Interviewer: Let's start with the two molecules. The target is UPF0235 protein E6I44_11725, from Chloroflexota bacterium, and the binder is a nanobody. Numbering is sequential along each chain.
Target sequence: MLALRRDGERVTFTIRVTSRAAANSVGGERDGALLVRVSAPPVEGKANRAVIVLLAEALGLPKSAVRVERGTTARTKRVSVPRDAEAALQRLTK
Starting nanobody: EVQLVESGGGLVQAGGSLRLSCVASGIKFDRYYSAWYRQPPGNERDWVATIITTLPFQADSVKGRFTVSRDNAKNTLYLQMNSLEPEDTATYYCWDSDSGIWGQGTLVTVSS

Predicted structure:
């Protein structure tokens, strides 16, 4: 089950990032975090941009609506999206 | 039951214009955000445009040429496509963020 924090018009969640993957993909859940795979190297700026692009595409959002909040590690990031995207976000964990 | 029905596709020459419509039943477009995606022949489905409340957003590849809009009284989502290019040839799908439901798609073919 994806752990969500609802704060006004946004929801915040944790993603688990695999860098240098064969292809970009999003889907599945582990320990309350959404699984994200990116081909980009594990350089924070590049990985963050790849994550934003991938999530925006999957959620049907402009890139500006997806924010990478303060990250705790290269592999575990906090992300926020508009609250209206909660249903679409939950569908990604399946 | 949620149902989305796209219309307005067809054959058009490069440089031409088309307006796509998506009529919804079982949901109200004004409560969530809605999007257009497209699937070029032999390719994956790509995001095209989204409207959030009254604010339109378009993918970089169509920015300045396509405009998404919505008429809440008619519960209809629109995609105005101008300056069409052969690369815009695709099946265009309406998508609802709350339900995750897709329409059946409407084919747009742009000839050179």
How does the starting design sit?

Designer: In the model, it covers two helical stretches of the target and the loop between them, Gly60 to Pro62. From CDR1, Tyr32 packs against the target's Asp84. Tyr33 reaches further: its side chain hydrogen-bonds to the backbone of Leu59 and packs against Leu59, Gly60, Leu61, Asp84 and Ala85. In CDR2, Thr50 uses its side chain to hydrogen-bond to the backbone of Gly60, while Ile52 and Phe57 pack on Pro62. In CDR3, Trp95 rests on Leu59 and Ala88, and the backbones of Ser97 and Asp98 hydrogen-bond to Arg91.

The framework takes part too. The side chain of Tyr37 hydrogen-bonds to the backbones of Glu57 and Gly60, the backbone of Trp47 bonds to Glu57, and Trp47's ring covers Gly60, Leu61 and Pro62. The binder's Asp60 forms a salt bridge with Lys63. One awkward spot is the binder's Asp46, which sits near Glu57, a like charge.

Interviewer: How should I read the outcomes you give?

Designer: As computed, not measured. The structures are models, and each shift in binding reflects how a structure prediction model scores that variant's interface. Whether any of these designs really binds is unknown.

Interviewer: Can I order Phe57 to Leu without worrying about losing binding?

Designer: No, binding likely drops, and by a large margin. In the parent, Phe57 lies on the target's Pro62. With Leu, the model no longer settles on a trustworthy placement, so there are no new contacts to read. Leu is still greasy but has no aromatic ring, and that may be what Pro62 misses. The parent stays as it was.

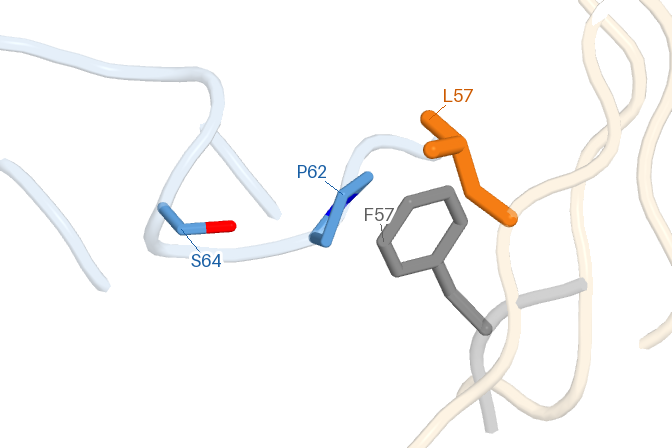
Phe57 to Leu in CDR2, with the old side chain in gray, the new one in orange and the target's Pro62 and Ser64 in blue. Throughout, dashed lines are the polar contacts of just the one model drawn; the description keeps to bonds found in a majority of the models.

Interviewer: Is the pair Tyr33 to His and Thr50 to Tyr an upgrade over the parent for binding?

Designer: No, it's a downgrade, and a large one by prediction. Tyr33 bonds to the backbone of Leu59 and packs on the loop and on Asp84 and Ala85; Thr50 bonds to the backbone of Gly60. The variant has no reliable pose. His is smaller than Tyr and Tyr much bulkier than Thr, so either swap could upset the fit, and the pair can't say which does. Neither edit is kept.

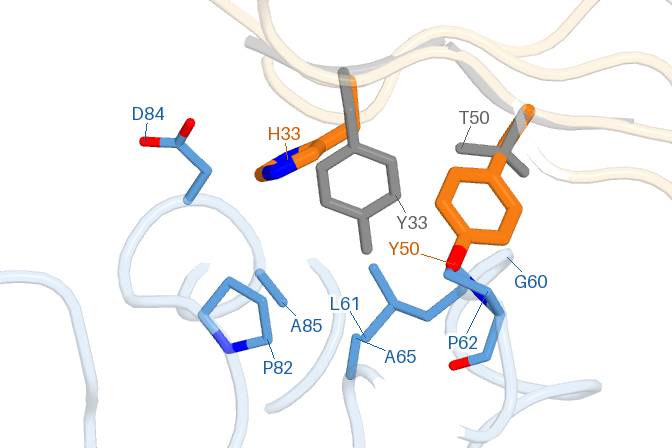
Tyr33 to His and Thr50 to Tyr, laid onto the earlier design's pose, near the target's Gly60, Leu61, Asp84 and Ala85.

Interviewer: Would Tyr33 to Trp together with Asp98 to Glu be considered an affinity-maturing change?

Designer: No, it erodes affinity, with a steep predicted loss. Tyr33 has the contacts I just described, and Asp98 offers its backbone to Arg91. Neither set can be traced in the variant, because the model is unsure where the binder goes. Trp keeps an aromatic ring but is larger than Tyr, so crowding is possible. Glu keeps the charge of Asp on a longer side chain. The blame can't be divided, and the parent is unchanged.

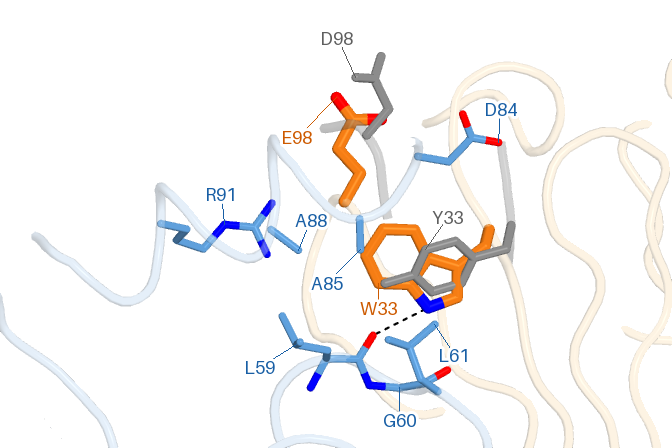
Tyr33 to Trp and Asp98 to Glu, with the target's Leu59, Leu61, Asp84 and Arg91 among the residues drawn.

Interviewer: Back to position 57. Does Phe57 to Val weaken binding?

Designer: Yes, it does, severely, according to the predictions. The packing on Pro62 is again replaced by an interface the model can't place with confidence. Val is small and has no ring, so it probably covers Pro62 poorly. Phe57 stays in the parent.

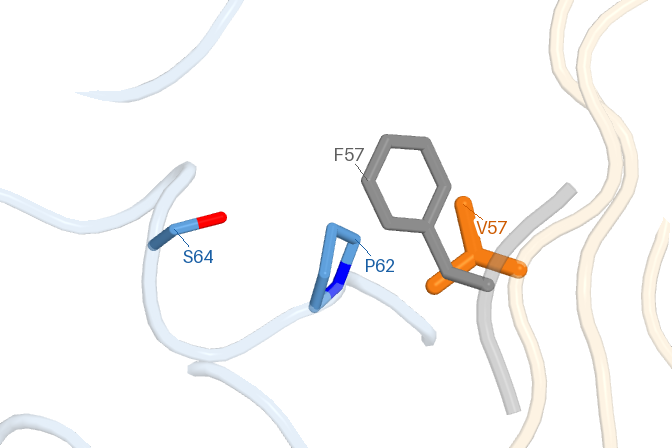
Phe57 to Val in CDR2, beside the target's Pro62 and Ser64.

Interviewer: What's the verdict on Tyr33 to Met combined with Phe57 to Met?

Designer: Unfavourable, with much weaker binding predicted. The parent has Tyr33 bonded to the backbone of Leu59 and Phe57 against Pro62, and the variant gives no dependable pose to compare. Met is flexible and greasy, with no ring and no hydroxyl, so both positions lose aromatic character at once. Which loss matters more is left open. Both edits are dropped.

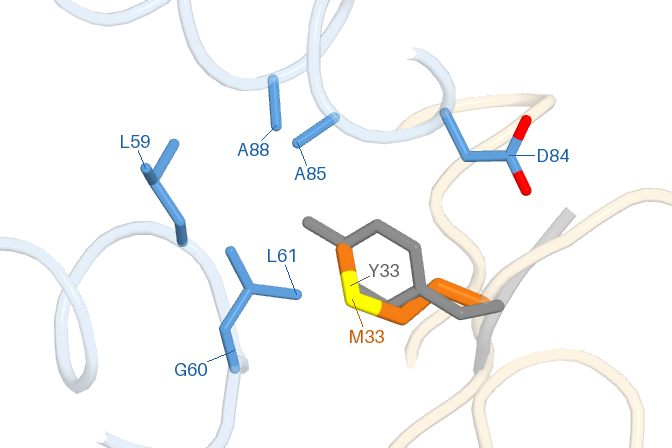
Tyr33 to Met, laid onto the earlier design's pose, near the target's Leu59, Gly60, Leu61, Asp84 and Ala85.

Interviewer: Thinking about Ser97 to Pro for the binder. Worth it?

Designer: Probably, yes. A gain in binding is predicted. The listed contact is the same before and after: the backbone of residue 97 hydrogen-bonds to the target's Arg91. Since that bond doesn't use the side chain, it can survive the swap. Pro is more rigid than Ser, which may help hold the CDR3 loop ready, though the contacts themselves don't show it. Pro97 joins the parent.

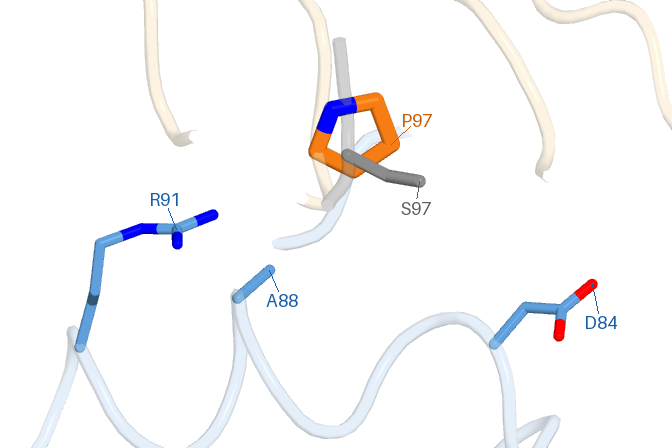
Ser97 to Pro in CDR3, near the target's Asp84, Ala88 and Arg91.

Interviewer: Can I order Phe57 to Lys with Pro97 back to Ser without worrying about losing binding?

Designer: No, binding likely drops, and drastically. Phe57's packing on Pro62 and residue 97's backbone bond to Arg91 both become unreadable, as the pose is no longer reliable. Ser97 was compatible with a well-defined interface in the starting design, so suspicion leans towards Lys57, a charged, ringless side chain facing a proline. The pair doesn't prove it. The parent keeps Phe57 and Pro97.

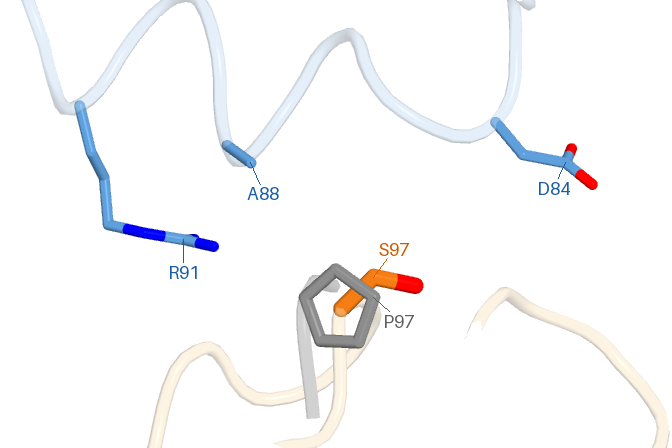
Pro97 to Ser, laid onto the earlier design's pose, near the target's Asp84, Ala88 and Arg91.

Interviewer: Is Phe57 to Tyr an upgrade over the parent for binding?

Designer: No, it's a sideways move in the predictions. Tyr57 packs on Pro62 just as Phe57 does. The two share an aromatic ring and differ by one hydroxyl, which seems to be tolerated here. With no clear gain, the parent keeps Phe57.

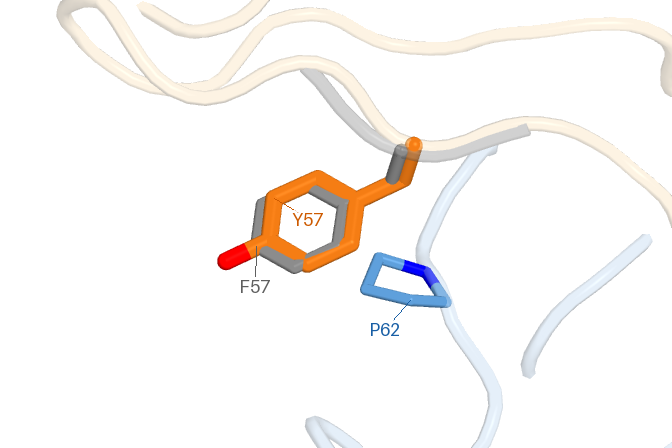
Phe57 to Tyr in CDR2, against the target's Pro62.

Interviewer: Would Arg31 to Trp plus Tyr33 to Phe be considered an affinity-maturing change?

Designer: No, it erodes affinity, and the predicted loss is large. Arg31 only grazes the target's Asp84, while Tyr33 is a central contact. The variant's placement is too uncertain to read. Phe keeps Tyr's ring but can't make the side-chain hydrogen bond to Leu59's backbone, a plausible part of the cost. Trp31 may contribute as well, so the cause is shared. The parent doesn't change.

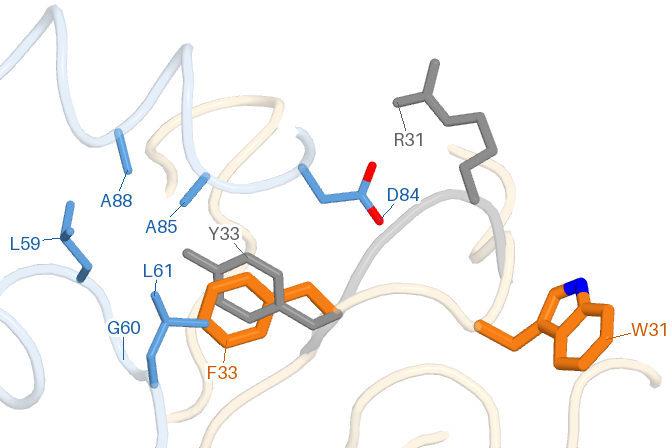
Arg31 to Trp and Tyr33 to Phe, laid onto the earlier design's pose, near the target's Leu59, Gly60, Asp84 and Ala85.

Interviewer: Does Ile52 to Val with Gly100 to Asn weaken binding?

Designer: Yes, it does, heavily, as modelled. Ile52 packs on Pro62 from CDR2, and Gly100 makes only a marginal contact with Arg91 from CDR3. Neither can be followed into the variant, which lacks a convincing pose. Val is only slightly smaller than Ile, whereas Asn adds a side chain where Gly has none; either could be responsible. Both are set aside.

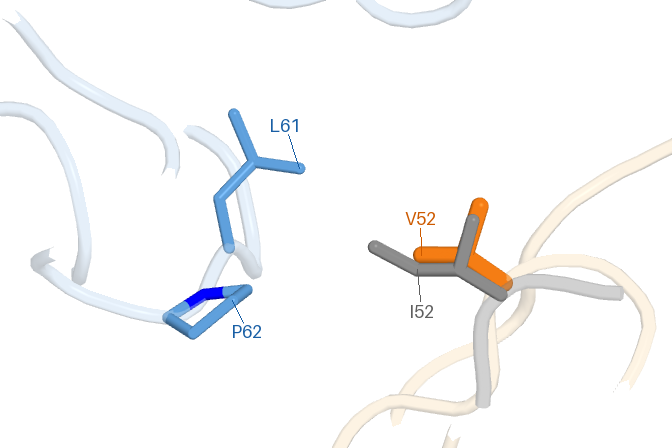
Ile52 to Val, laid onto the earlier design's pose, near the target's Leu61 and Pro62.

Interviewer: What's the verdict on Ile52 to Pro and Pro97 to Val?

Designer: Unfavourable, with far weaker binding expected. Ile52's packing on Pro62 and Pro97's backbone bond to Arg91 are both lost from view, because the model can't place this variant securely. Pro is rigid and could distort CDR2, while Val gives up the rigidity of Pro in CDR3. The edits arrive together, so that stays a guess. The parent holds.

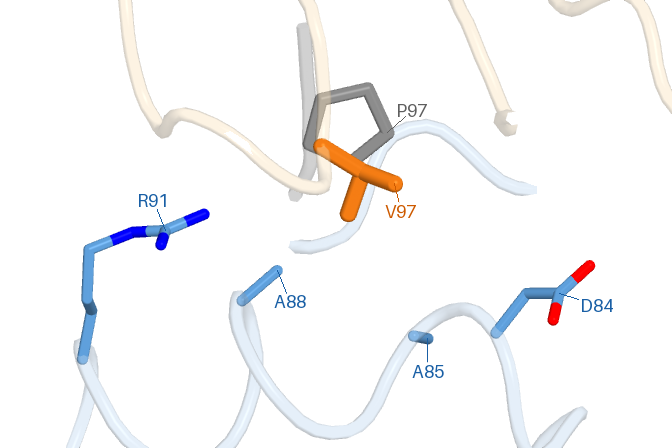
Pro97 to Val, laid onto the earlier design's pose, near the target's Asp84, Ala85, Ala88 and Arg91.

Interviewer: Thinking about Pro97 to Gln for the binder. Worth it?

Designer: Probably not; binding is predicted to fall, and a long way. This is a single edit, so the loss belongs to it. Pro97's backbone bond to Arg91 gives way to an interface with no settled pose. Gln is longer and more flexible than Pro, which may suit this spot poorly. Pro97 remains in the parent.

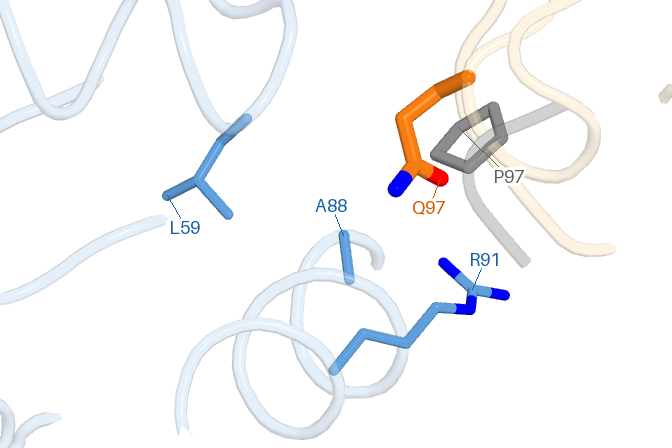
Pro97 to Gln in CDR3, near the target's Leu59, Ala88 and Arg91.

Interviewer: Can I order Phe57 to Tyr together with Asp98 to Arg without worrying about losing binding?

Designer: Yes, binding should improve. Tyr57 still packs on Pro62, and residue 98 still hydrogen-bonds to Arg91 through its backbone. Thr50 gives up its packing on Gly60. Phe57 to Tyr alone, on this same parent, is predicted neutral, so the gain points to Arg98 or to the two working together. The contacts don't explain it, particularly as Arg98 puts a positive charge near another one. Both edits enter the parent.

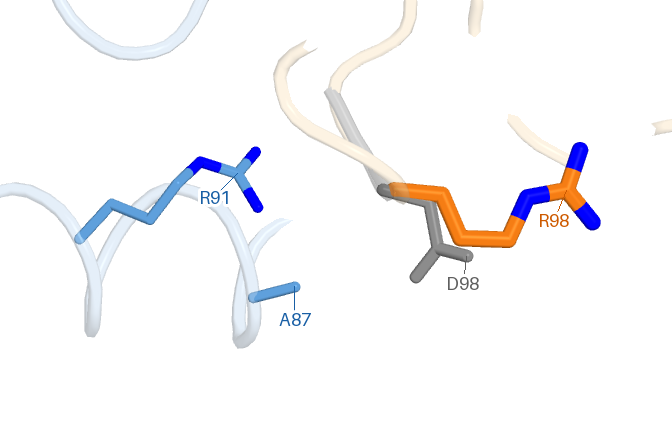
Asp98 to Arg in CDR3, near the target's Ala87 and Arg91.

Interviewer: Is Arg98 to Lys an upgrade over the parent for binding?

Designer: No, it's a sideways move, as far as the model can tell. The backbone bond to Arg91 persists, and Thr50 regains its packing on Gly60 without a visible benefit. Lys and Arg are both long and positively charged, which probably makes them interchangeable here. The parent keeps Arg98.

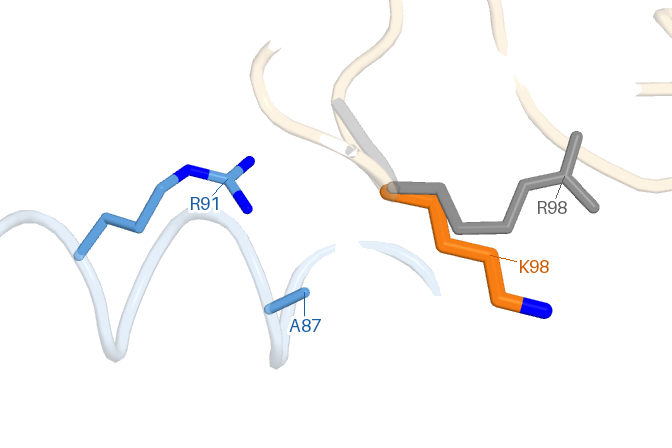
Arg98 to Lys in CDR3, near the target's Ala87 and Arg91.

Interviewer: Would Asp30 to Glu with Gln58 to Ser be considered an affinity-maturing change?

Designer: Yes, it matures affinity, by prediction. Yet neither position, in CDR1 or CDR2, has a steady contact with the target before or after. The contacts therefore offer no explanation, and nothing separates one edit's effect from the other's. Glu30 and Ser58 are both carried forward.

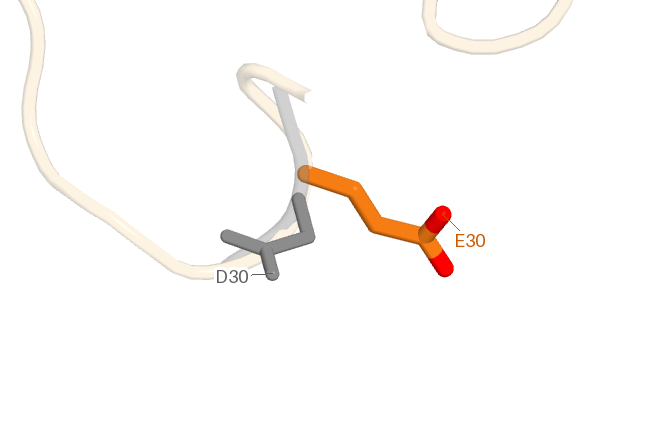
Asp30 to Glu in CDR1, with no target residue close enough to be drawn.

Interviewer: Does Ile52 to Ala weaken binding?

Designer: Yes, it does, by a wide predicted margin. Here the contacts can be followed. Ile52 packs on Pro62, whereas Ala52 ends up against Asp84. Tyr33 picks up contacts with Leu59, Gly60 and Ala88, but Tyr32 loses Asp84, Trp95 loses Ala88, and the binder's Asp60 loses its salt bridge with Lys63. Ala is probably too small to fill Ile's place on Pro62. The parent keeps Ile52.

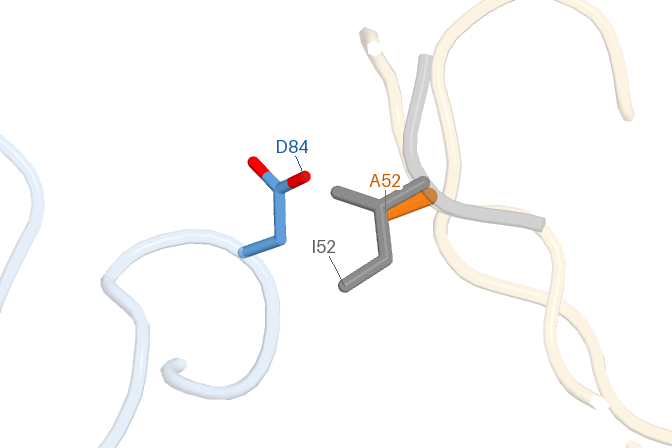
Ile52 to Ala, with the old binder laid onto the new pose, near the target's Asp84.

Interviewer: What's the verdict on Thr50 to Glu with Gly100 to Trp?

Designer: Unfavourable, with a severe loss of binding predicted. Thr50's side chain bonds to the backbone of Gly60, and Gly100 has only a slight contact with Arg91. The variant yields no pose worth interpreting. Glu is larger than Thr and charged, and Trp is huge beside Gly, so either may clash with its surroundings. The parent keeps Thr50 and Gly100.

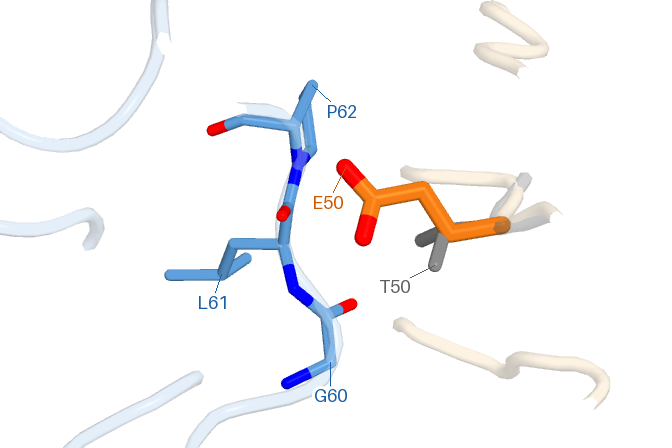
Thr50 to Glu, laid onto the earlier design's pose, near the target's Gly60, Leu61 and Pro62.

Interviewer: Thinking about Tyr57 to Asp and Arg98 to Asn for the binder. Worth it?

Designer: Probably not; binding is predicted to fall steeply. Tyr57's packing on Pro62 and residue 98's backbone bond to Arg91 can't be recovered from an uncertain pose. Asp has no ring to lay on Pro62, and Asn has neither the length nor the charge of Arg. Their shares can't be separated. Both edits are rejected.

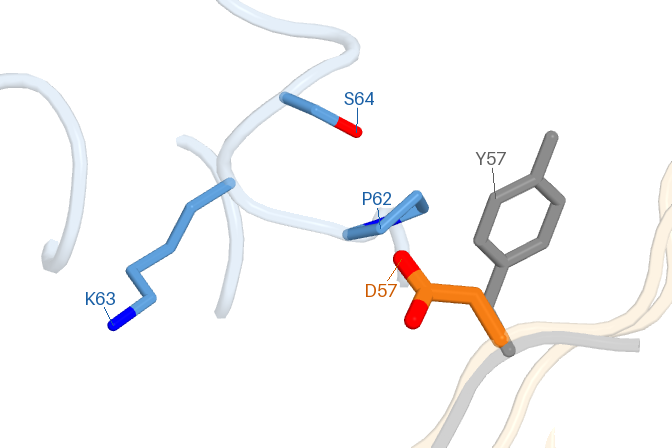
Tyr57 to Asp, laid onto the earlier design's pose, near the target's Pro62, Lys63 and Ser64.

Interviewer: So which design comes out on top?

Designer: The parent as it now stands, with Glu30, Tyr57, Ser58, Pro97 and Arg98. Its predicted binding is far better than the starting design's, with a confident modelled interface.
Final nanobody: EVQLVESGGGLVQAGGSLRLSCVASGIKFERYYSAWYRQPPGNERDWVATIITTLPYSADSVKGRFTVSRDNAKNTLYLQMNSLEPEDTATYYCWDPRSGIWGQGTLVTVSS

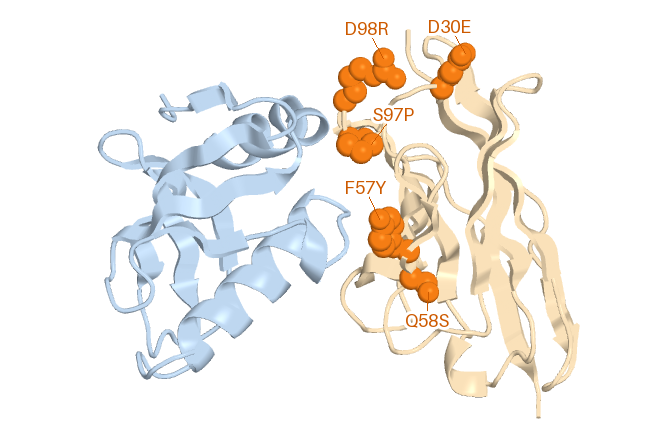
The whole final complex, with the target in pale blue, the binder in pale orange and the side chains that differ from the start as orange spheres.

Interviewer: What does this target want from a binder, then?

Designer: The predictions favor an aromatic side chain at position 57, lying on the target's Pro62. Phe and Tyr serve equally well; Leu and Val fail on their own, and Met, Lys and Asp fail in pairs. Beside it, Ile52 looks worth keeping: Ala alone is costly, and Val and Pro fall in combinations.

Tyr33 is best left alone. It offers both a ring and a side-chain hydrogen bond, and His, Trp, Met and Phe all appear in losing variants, though always with a second edit. Thr50, small and able to bond to Gly60's backbone, carries the same advice and the same doubt.

In CDR3, Pro is favored at 97 over Ser, and Gln is clearly disfavored. At 98, a long positive side chain, Arg or Lys, is favored, even though the visible contact with Arg91 comes from the backbone. Gly100 is safer unchanged, as Asn and Trp there both accompany losses.

The framework contacts from Tyr37, Trp47 and Asp60 are present throughout the parent's evolution, but no edit tests them directly. Glu30 and Ser58 are worth keeping as a pair, for reasons the contacts don't reveal. The broad caution is against trading away the ring at 57 or the bulk at 52: the predictions punish both.